User: What is the target, and where does the binder sit on it?

Reply: It is a glucan endo-1,3-beta-D-glucosidase from a flowering plant. The site centers on a strand and the loop after it, bordered by a helix and the end of the chain.

User: Here is the target: MGQIFSFLEENKSPLQVNVYPYFAYIDKPNEIQLSYALLNSNDVVVRDGTLEYKCLFDAIVDSVYSALEKAGGEAVEIVVSESGWPSDGDGEIAASVENAEMYNGKMIEHVSGTLGTPKRPGKSIETYVFAVFNENHKRPGIEQNFGLYYPNMTEVYHVEFN

And the starting design, an 86-residue minibinder: RPPYVYLKRELDADGDIFVAFRANNNVRPIEMANASAERRPDGSVALTLNGETFVLPADEGRRTFTADLRGRDGVRRTDLVIENRR

The two are predicted to dock like this:
Amino acid sequence: MGQIFSFLEENKSPLQVNVYPYFAYIDKPNEIQLSYALLNSNDVVVRDGTLEYKCLFDAIVDSVYSALEKAGGEAVEIVVSESGWPSDGDGEIAASVENAEMYNGKMIEHVSGTLGTPKRPGKSIETYVFAVFNENHKRPGIEQNFGLYYPNMTEVYHVEFN
Amino acid sequence: RPPYVYLKRELDADGDIFVAFRANNNVRPIEMANASAERRPDGSVALTLNGETFVLPADEGRRTFTADLRGRDGVRRTDLVIENRR
Repeated sequence: MGQIFSFLEENKSPLQVNVYPYFAYIDKPNEIQLSYALLNSNDVVVRDGTLEYKCLFDAIVDSVYSALEKAGGEAVEIVVSESGWPSDGDGEIAASVENAEMYNGKMIEHVSGTLGTPKRPGKSIETYVFAVFNENHKRPGIEQNFGLYYPNMTEVYHVEFN
Repeated sequence: RPPYVYLKRELDADGDIFVAFRANNNVRPIEMANASAERRPDGSVALTLNGETFVLPADEGRRTFTADLRGRDGVRRTDLVIENRR
């Protein structure tokens, strides 16, 4: 672990991480508030010492920063290479258009702003929303339903970009 | 600035071609379904989009281009990222 983080720092390469509060939520739905996973809480939900978390997205990103700090990679930058929420899926909990619209809308607003995370306030995070289109070639279920658009180019739901 | 929206294209077991564009309220990626990508024998990655070809050289893992994307509201210049993820 330390050797790869030193390599990234020496080459000025960001660490790419996928951040999916959806999967964390469905793994422990009785322990994680849905509003916290959707970036839709106005209140502090989790405290870690002096750090206050209103959304699970920030907690996941900061857990990566914490691991980097412990491994000597404090200067390594992070890119969120995938994040999204499924709008449908073969009976899977919380996979709905309403939740997908809320998650992606709030996440886009958050990463487009200047707040950063509790461990890196004011530091923006390059973020990639997964995905443009639903993928009808994947197995049935949530994997087909991460798109902002259906394959026929109509919106599954609308999100605002700045 | 707004995030990129990820349009992943998989080639095969040799790795993924990652394609994304800068999101904005005035562009709908209505013609991205006609995009095609290939890994060339020299290791470069070529993306053809609306008759225009963008080439990521083999010695680069990622490059940002500027492309014209067609949407319902017309053509808009947009940042386009091509990344060769191995």

How do they meet?

Reply: The binder's first strand forms backbone hydrogen bonds with target T127, V129 and V132, while its first helix rests against target V132, Y149 and M153. All structures and outcomes here come from a structural model, so they are plausible predictions that remain unverified by measurement.

User: The first step changes P to L at binder position 3. The proline nestles against target I108, V111, T127 and V129. What happens?

Reply: The design ranks far worse. The leucine finds no lasting contact, and the binder adopts a different pose. Proline's compact, rigid ring probably helps seat the start of the strand.

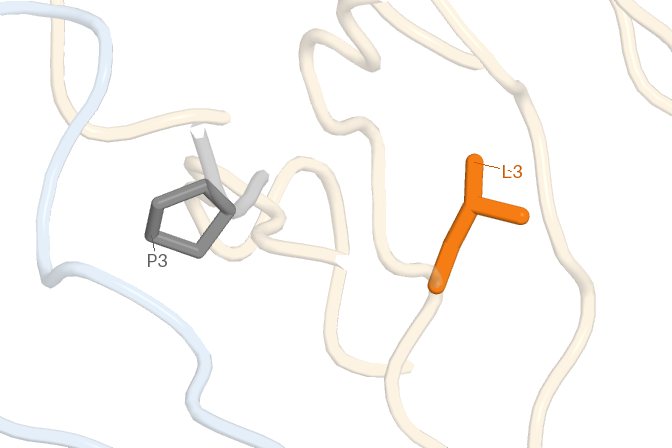
P to L at position 3, with the old binder laid onto the new pose and no target residue near enough to draw; close-ups show old side chains gray, new ones orange and target residues blue. In every panel, a dashed line is a polar contact in that particular model; the text goes by what most predictions agree on, which may be fewer bonds.

User: What about F to R at position 18, in the binder's second strand? The phenylalanine has no consistent target contact.

Reply: Predicted binding is sharply reduced, and the model cannot place the binder reliably. The ring may support the binder's own sheet in a way a charged chain cannot.

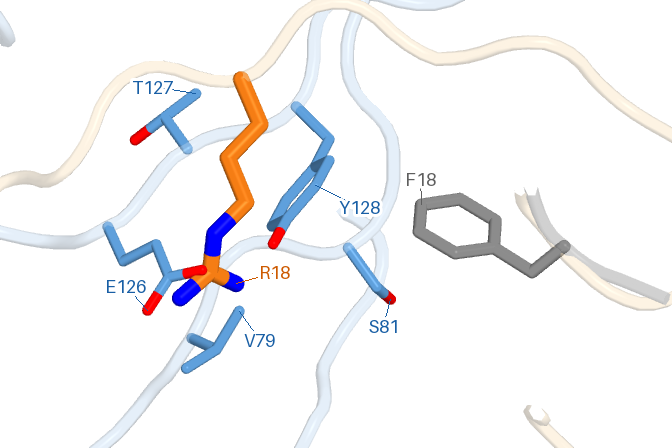
F to R at position 18, overlaid on the earlier pose near target S81, E126 and Y128.

User: And A to V at position 20, where the alanine lies against target Y128?

Reply: The modelled interaction gets weaker. Valine still touches that tyrosine, but binder I30 loses target M153. The extra bulk may nudge the binder out of position.

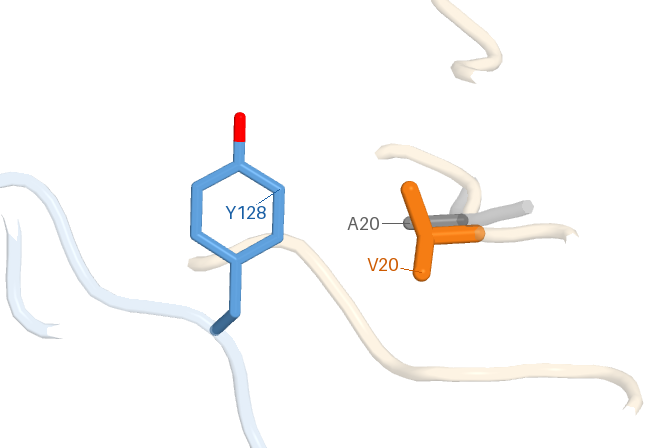
A to V at position 20, with target Y128.

User: Next is I to E at position 30, in the binder's first helix. The isoleucine touches target M153.

Reply: This ranks far better and becomes the working design. Glutamate keeps the M153 contact, so the contacts at this position don't explain the gain. Possibly the spot is partly exposed, letting the side chain's carbons meet the methionine while its charge stays in water.

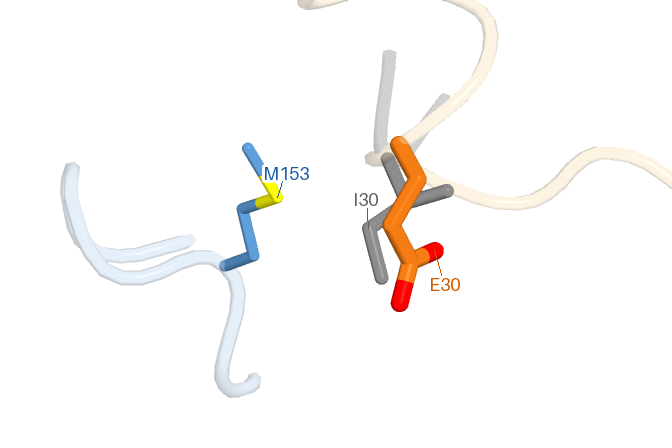
I to E at position 30, with target M153.

User: How does A to P at position 20 fare, again replacing the alanine against target Y128?

Reply: It is predicted to be very damaging, leaving no dependable pose. Proline lacks a backbone NH and probably distorts the strand. Together with valine, it suggests this position needs a small residue and a regular backbone.

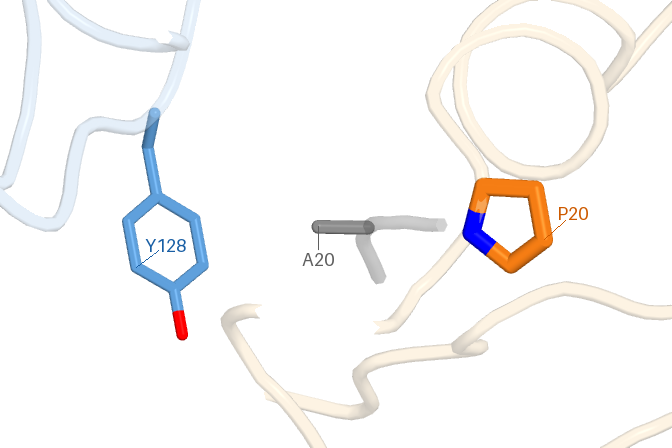
A to P at position 20, overlaid on the earlier pose with target Y128.

User: What of N to Q at position 24? This loop asparagine only grazes target F161.

Reply: That ranks worse. Glutamine grazes F161 too, so the contacts offer no explanation. Asparagine may simply suit the loop's shape better.

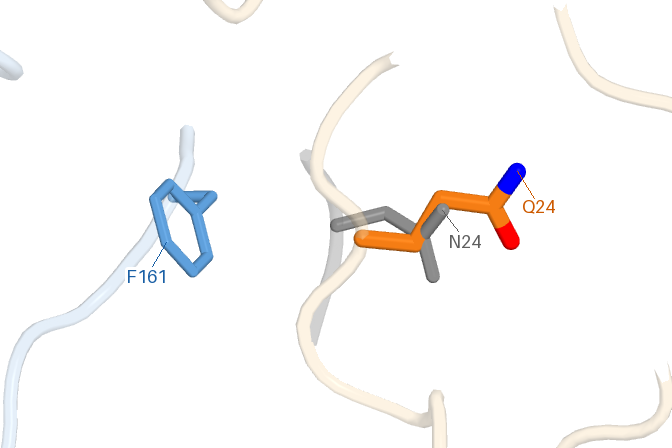
N to Q at position 24, with target F161.

User: Then comes E to W at position 10. In the working design, this glutamate forms a salt bridge with target K138.

Reply: The change is predicted to diminish binding greatly, and the binder's placement becomes uncertain. Tryptophan cannot balance the lysine's charge, so the first strand may lose an anchor.

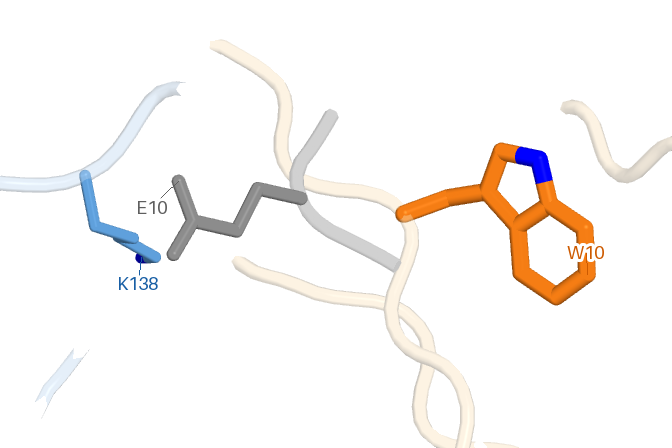
E to W at position 10, overlaid on the earlier pose with target K138.

User: And A to E at position 33? This helix alanine now rests against target F133 and M153.

Reply: Predicted binding is essentially unchanged, so the working design keeps alanine. Glutamate touches the same residues, perhaps bending its charged end toward water.

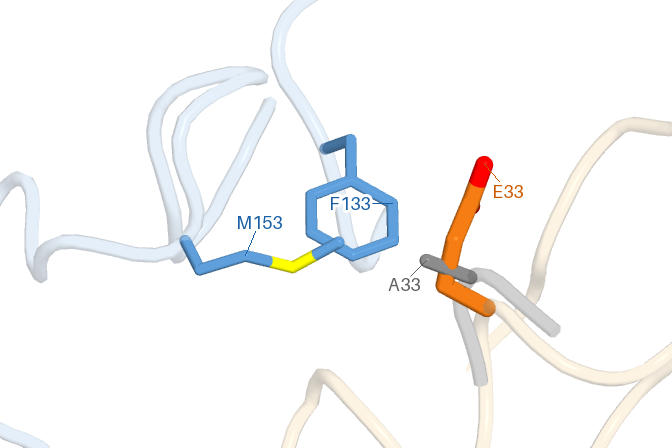
A to E at position 33, with target F133 and M153.

User: What about A to I at position 33, replacing that same alanine beside target F133 and M153?

Reply: The modelled interaction gets much weaker. Isoleucine keeps those contacts, while binder R1 gains a salt bridge with target E126 and binder R9 comes close to the like-charged target K138. Since glutamate fits, size alone is an unlikely cause. Branching next to the backbone may crowd the helix and shift the binder.

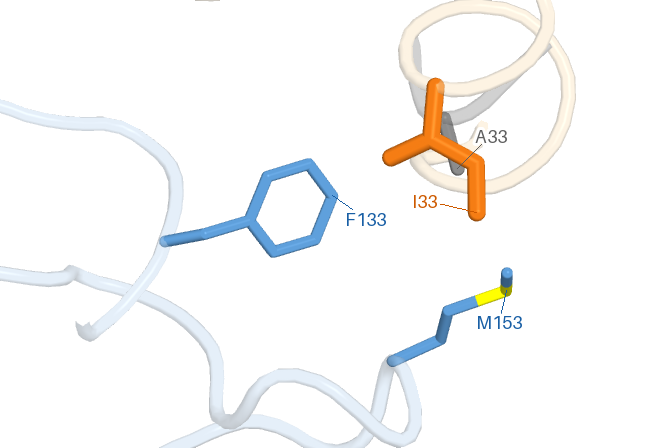
A to I at position 33, with target F133 and M153.

User: Now R to F at position 22, in the second strand. The arginine makes a salt bridge with target E126.

Reply: This is predicted to boost binding, and it joins E30 in the working design. The phenylalanine has no stable target contact, but binder R62 takes over the salt bridge with E126. Binder P3 loses target V111, and binder V5 loses target F161. The benefit may be indirect, with the aromatic residue steadying the sheet and R62 making a better partner.

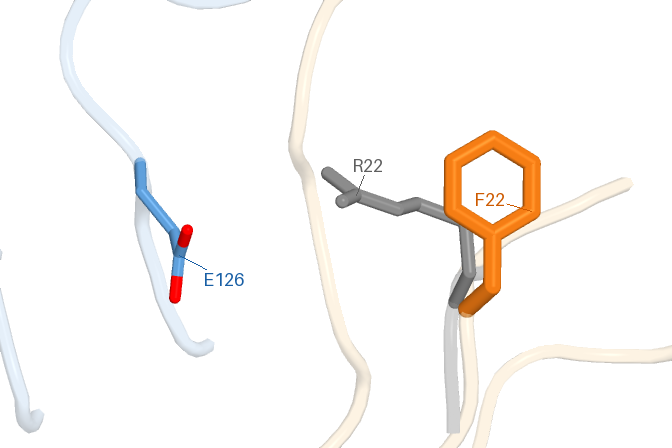
R to F at position 22, with target E126.

User: What does Y to R at position 6 do? The tyrosine now lies against target E126 and Y128, with backbone bonds to target T127 and V129.

Reply: The design ranks far worse. Arginine keeps the backbone bonds and the Y128 contact, and adds a salt bridge with E126. Nearby contacts rearrange, with binder P3 leaving target S112 and binder V5 meeting target I108 and F161. The broad ring probably matters more than another charge beside a glutamate that binder R62 was already pairing with.

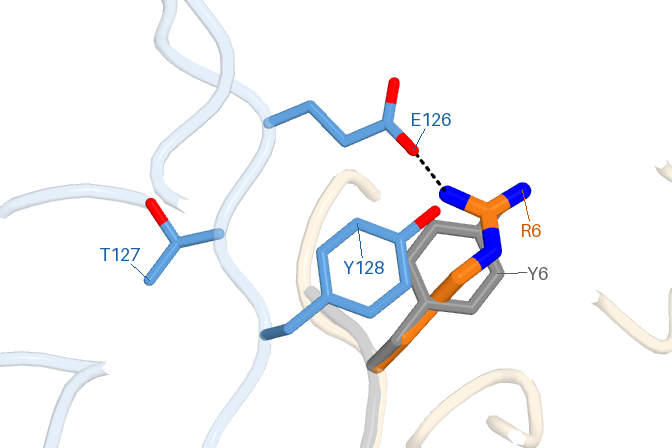
Y to R at position 6, with target E126, T127 and Y128.

User: And K to P at position 8? The lysine hydrogen-bonds to target S81, touches target Y128, and pairs its backbone with target V129 and V132.

Reply: Predicted binding is greatly reduced, with no trustworthy pose. Proline can neither donate a backbone hydrogen bond nor reach the serine, so it likely breaks the strand pairing.

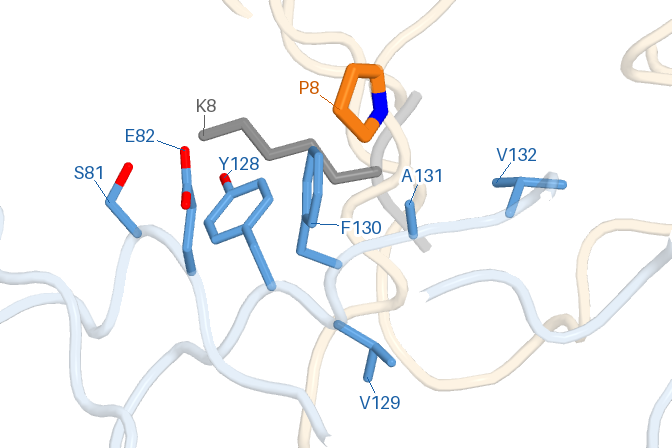
K to P at position 8, overlaid on the earlier pose with target S81, Y128, V129 and V132.

User: The next step is R to T at position 85, near the binder's end. The arginine lies against target E82 in a salt bridge.

Reply: It is predicted to be tolerated, with no clear gain, so arginine stays. Threonine makes no regular target contact, while binder K8 now touches E82. That salt bridge appears dispensable.

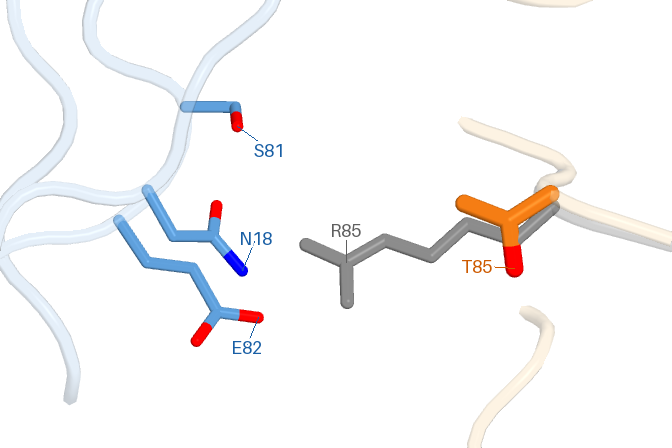
R to T at position 85, with target N18, S81 and E82.

User: What about P to I at position 29? The proline, in the first helix, sits against target F133, Y149 and M153.

Reply: That ranks far worse. The binder docks differently, with isoleucine against target M107, I108, V111, T127, V129 and F161 and backbone-bonded to T127. Proline probably shapes the helix for its original patch, and the new contacts do not make up for leaving it.

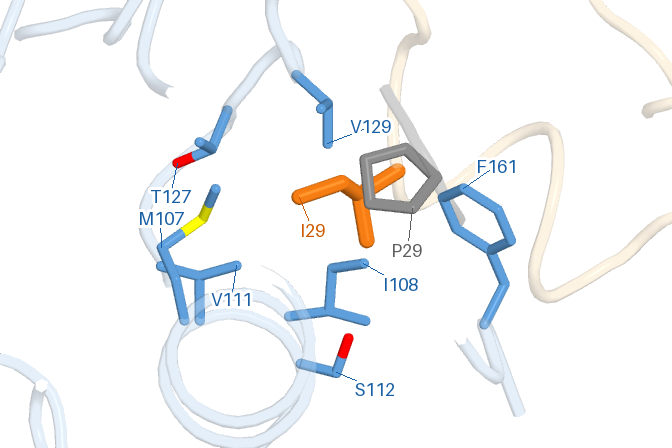
P to I at position 29, with the old binder laid onto the new pose near target I108, V111, T127 and F161.

User: And N to D at position 25? The asparagine hydrogen-bonds to target E160 and the backbone of target F161.

Reply: The ranking is about the same, and asparagine is kept. Aspartate holds neither bond, which suggests these peripheral contacts contribute little.

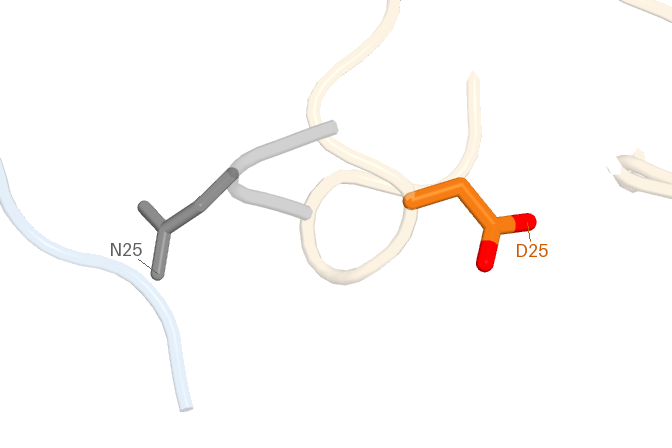
N to D at position 25, with the old binder laid onto the new pose and no target residue near enough to draw.

User: How about N to P at position 24, the asparagine that brushes target F161?

Reply: This is predicted to be highly damaging, and no convincing pose emerges. As glutamate's amide relative, glutamine, also ranks worse here, the loop probably needs a backbone shape that asparagine adopts readily and proline especially resists.

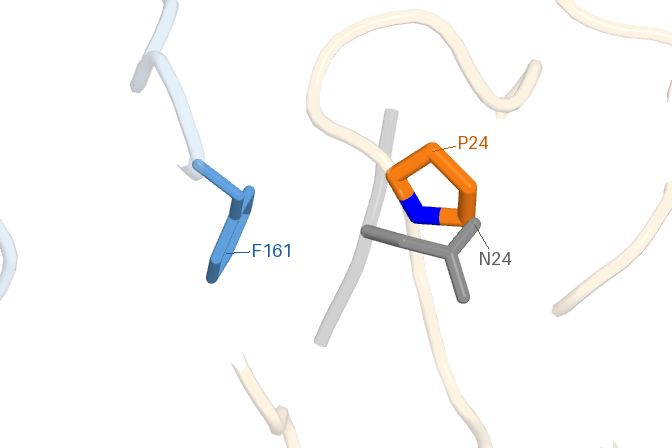
N to P at position 24, with target F161.

User: What happens with R to L at position 85, replacing the arginine paired with target E82?

Reply: The modelled interaction becomes far weaker. Leucine has no persistent target contact. Binder K8 loses target Y128 and its bond to the target S81 backbone, and binder F18 loses target F130, though binder V5 and L7 gain hydrophobic contacts. Threonine also gives up the salt bridge, so the likelier problem is a greasy side chain unsettling this polar corner.

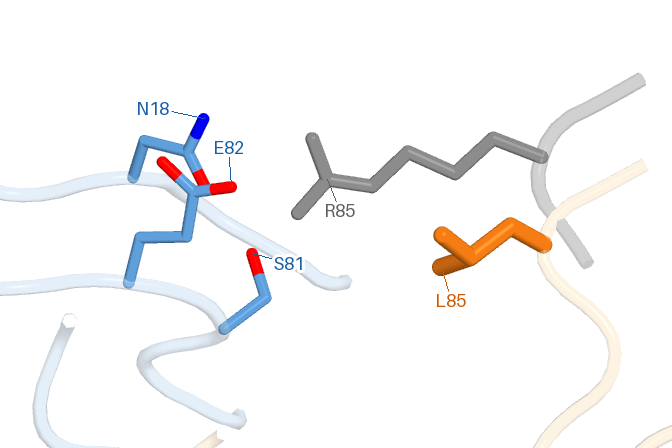
R to L at position 85, with target N18, S81 and E82.

User: And E to L at position 10, the glutamate paired with target K138?

Reply: Predicted binding is strongly reduced, and the model settles on no clear pose. Leucine is much smaller than tryptophan yet fares similarly, which points to the lost charge or added hydrophobicity more than bulk.

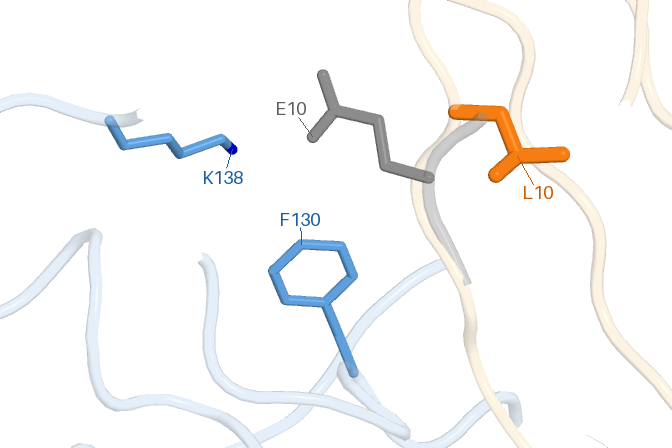
E to L at position 10, overlaid on the earlier pose with target F130 and K138.

User: Which design is best overall?

Reply: The one carrying I to E at position 30 and R to F at position 22. It ranks far better than the start, and its interface is predicted with confidence. Its first strand has also slid along the target, so binder K8 makes the backbone bonds that Y6 originally made.

Its sequence is: RPPYVYLKRELDADGDIFVAFFANNNVRPEEMANASAERRPDGSVALTLNGETFVLPADEGRRTFTADLRGRDGVRRTDLVIENRR

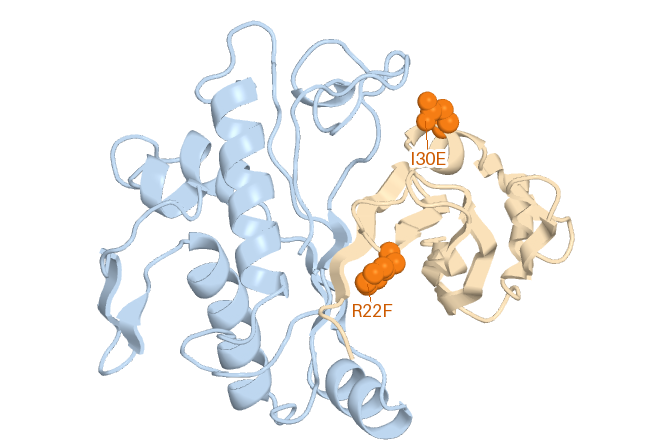
The final complex, with the target pale blue, the binder pale orange and the changed side chains as orange spheres.

User: So what does this target want from a binder?

Reply: The predictions favor a regular strand whose positions 4, 6 and 8 pair with the backbone of target T127, V129 and V132. Around target Y128, they favor an aromatic ring at binder position 6, lysine at 8 reaching target S81, and a small residue at 20. Glutamate at binder position 10 meets target K138, and arginine at 62 meets target E126.

Against target F133, Y149 and M153, the binder's helix does best with proline at 29, glutamate at 30, and alanine or glutamate at 33. Binder P3, F18, F22 and N24 are also favored, perhaps for shaping the binder itself.

The predictions disfavor proline at binder positions 8, 20 and 24, branched hydrophobic residues at 20 and 33, and greasy replacements at 10 and 85. An added salt bridge is no guarantee of improvement, and the polar contacts at binder positions 25 and 85 appear optional.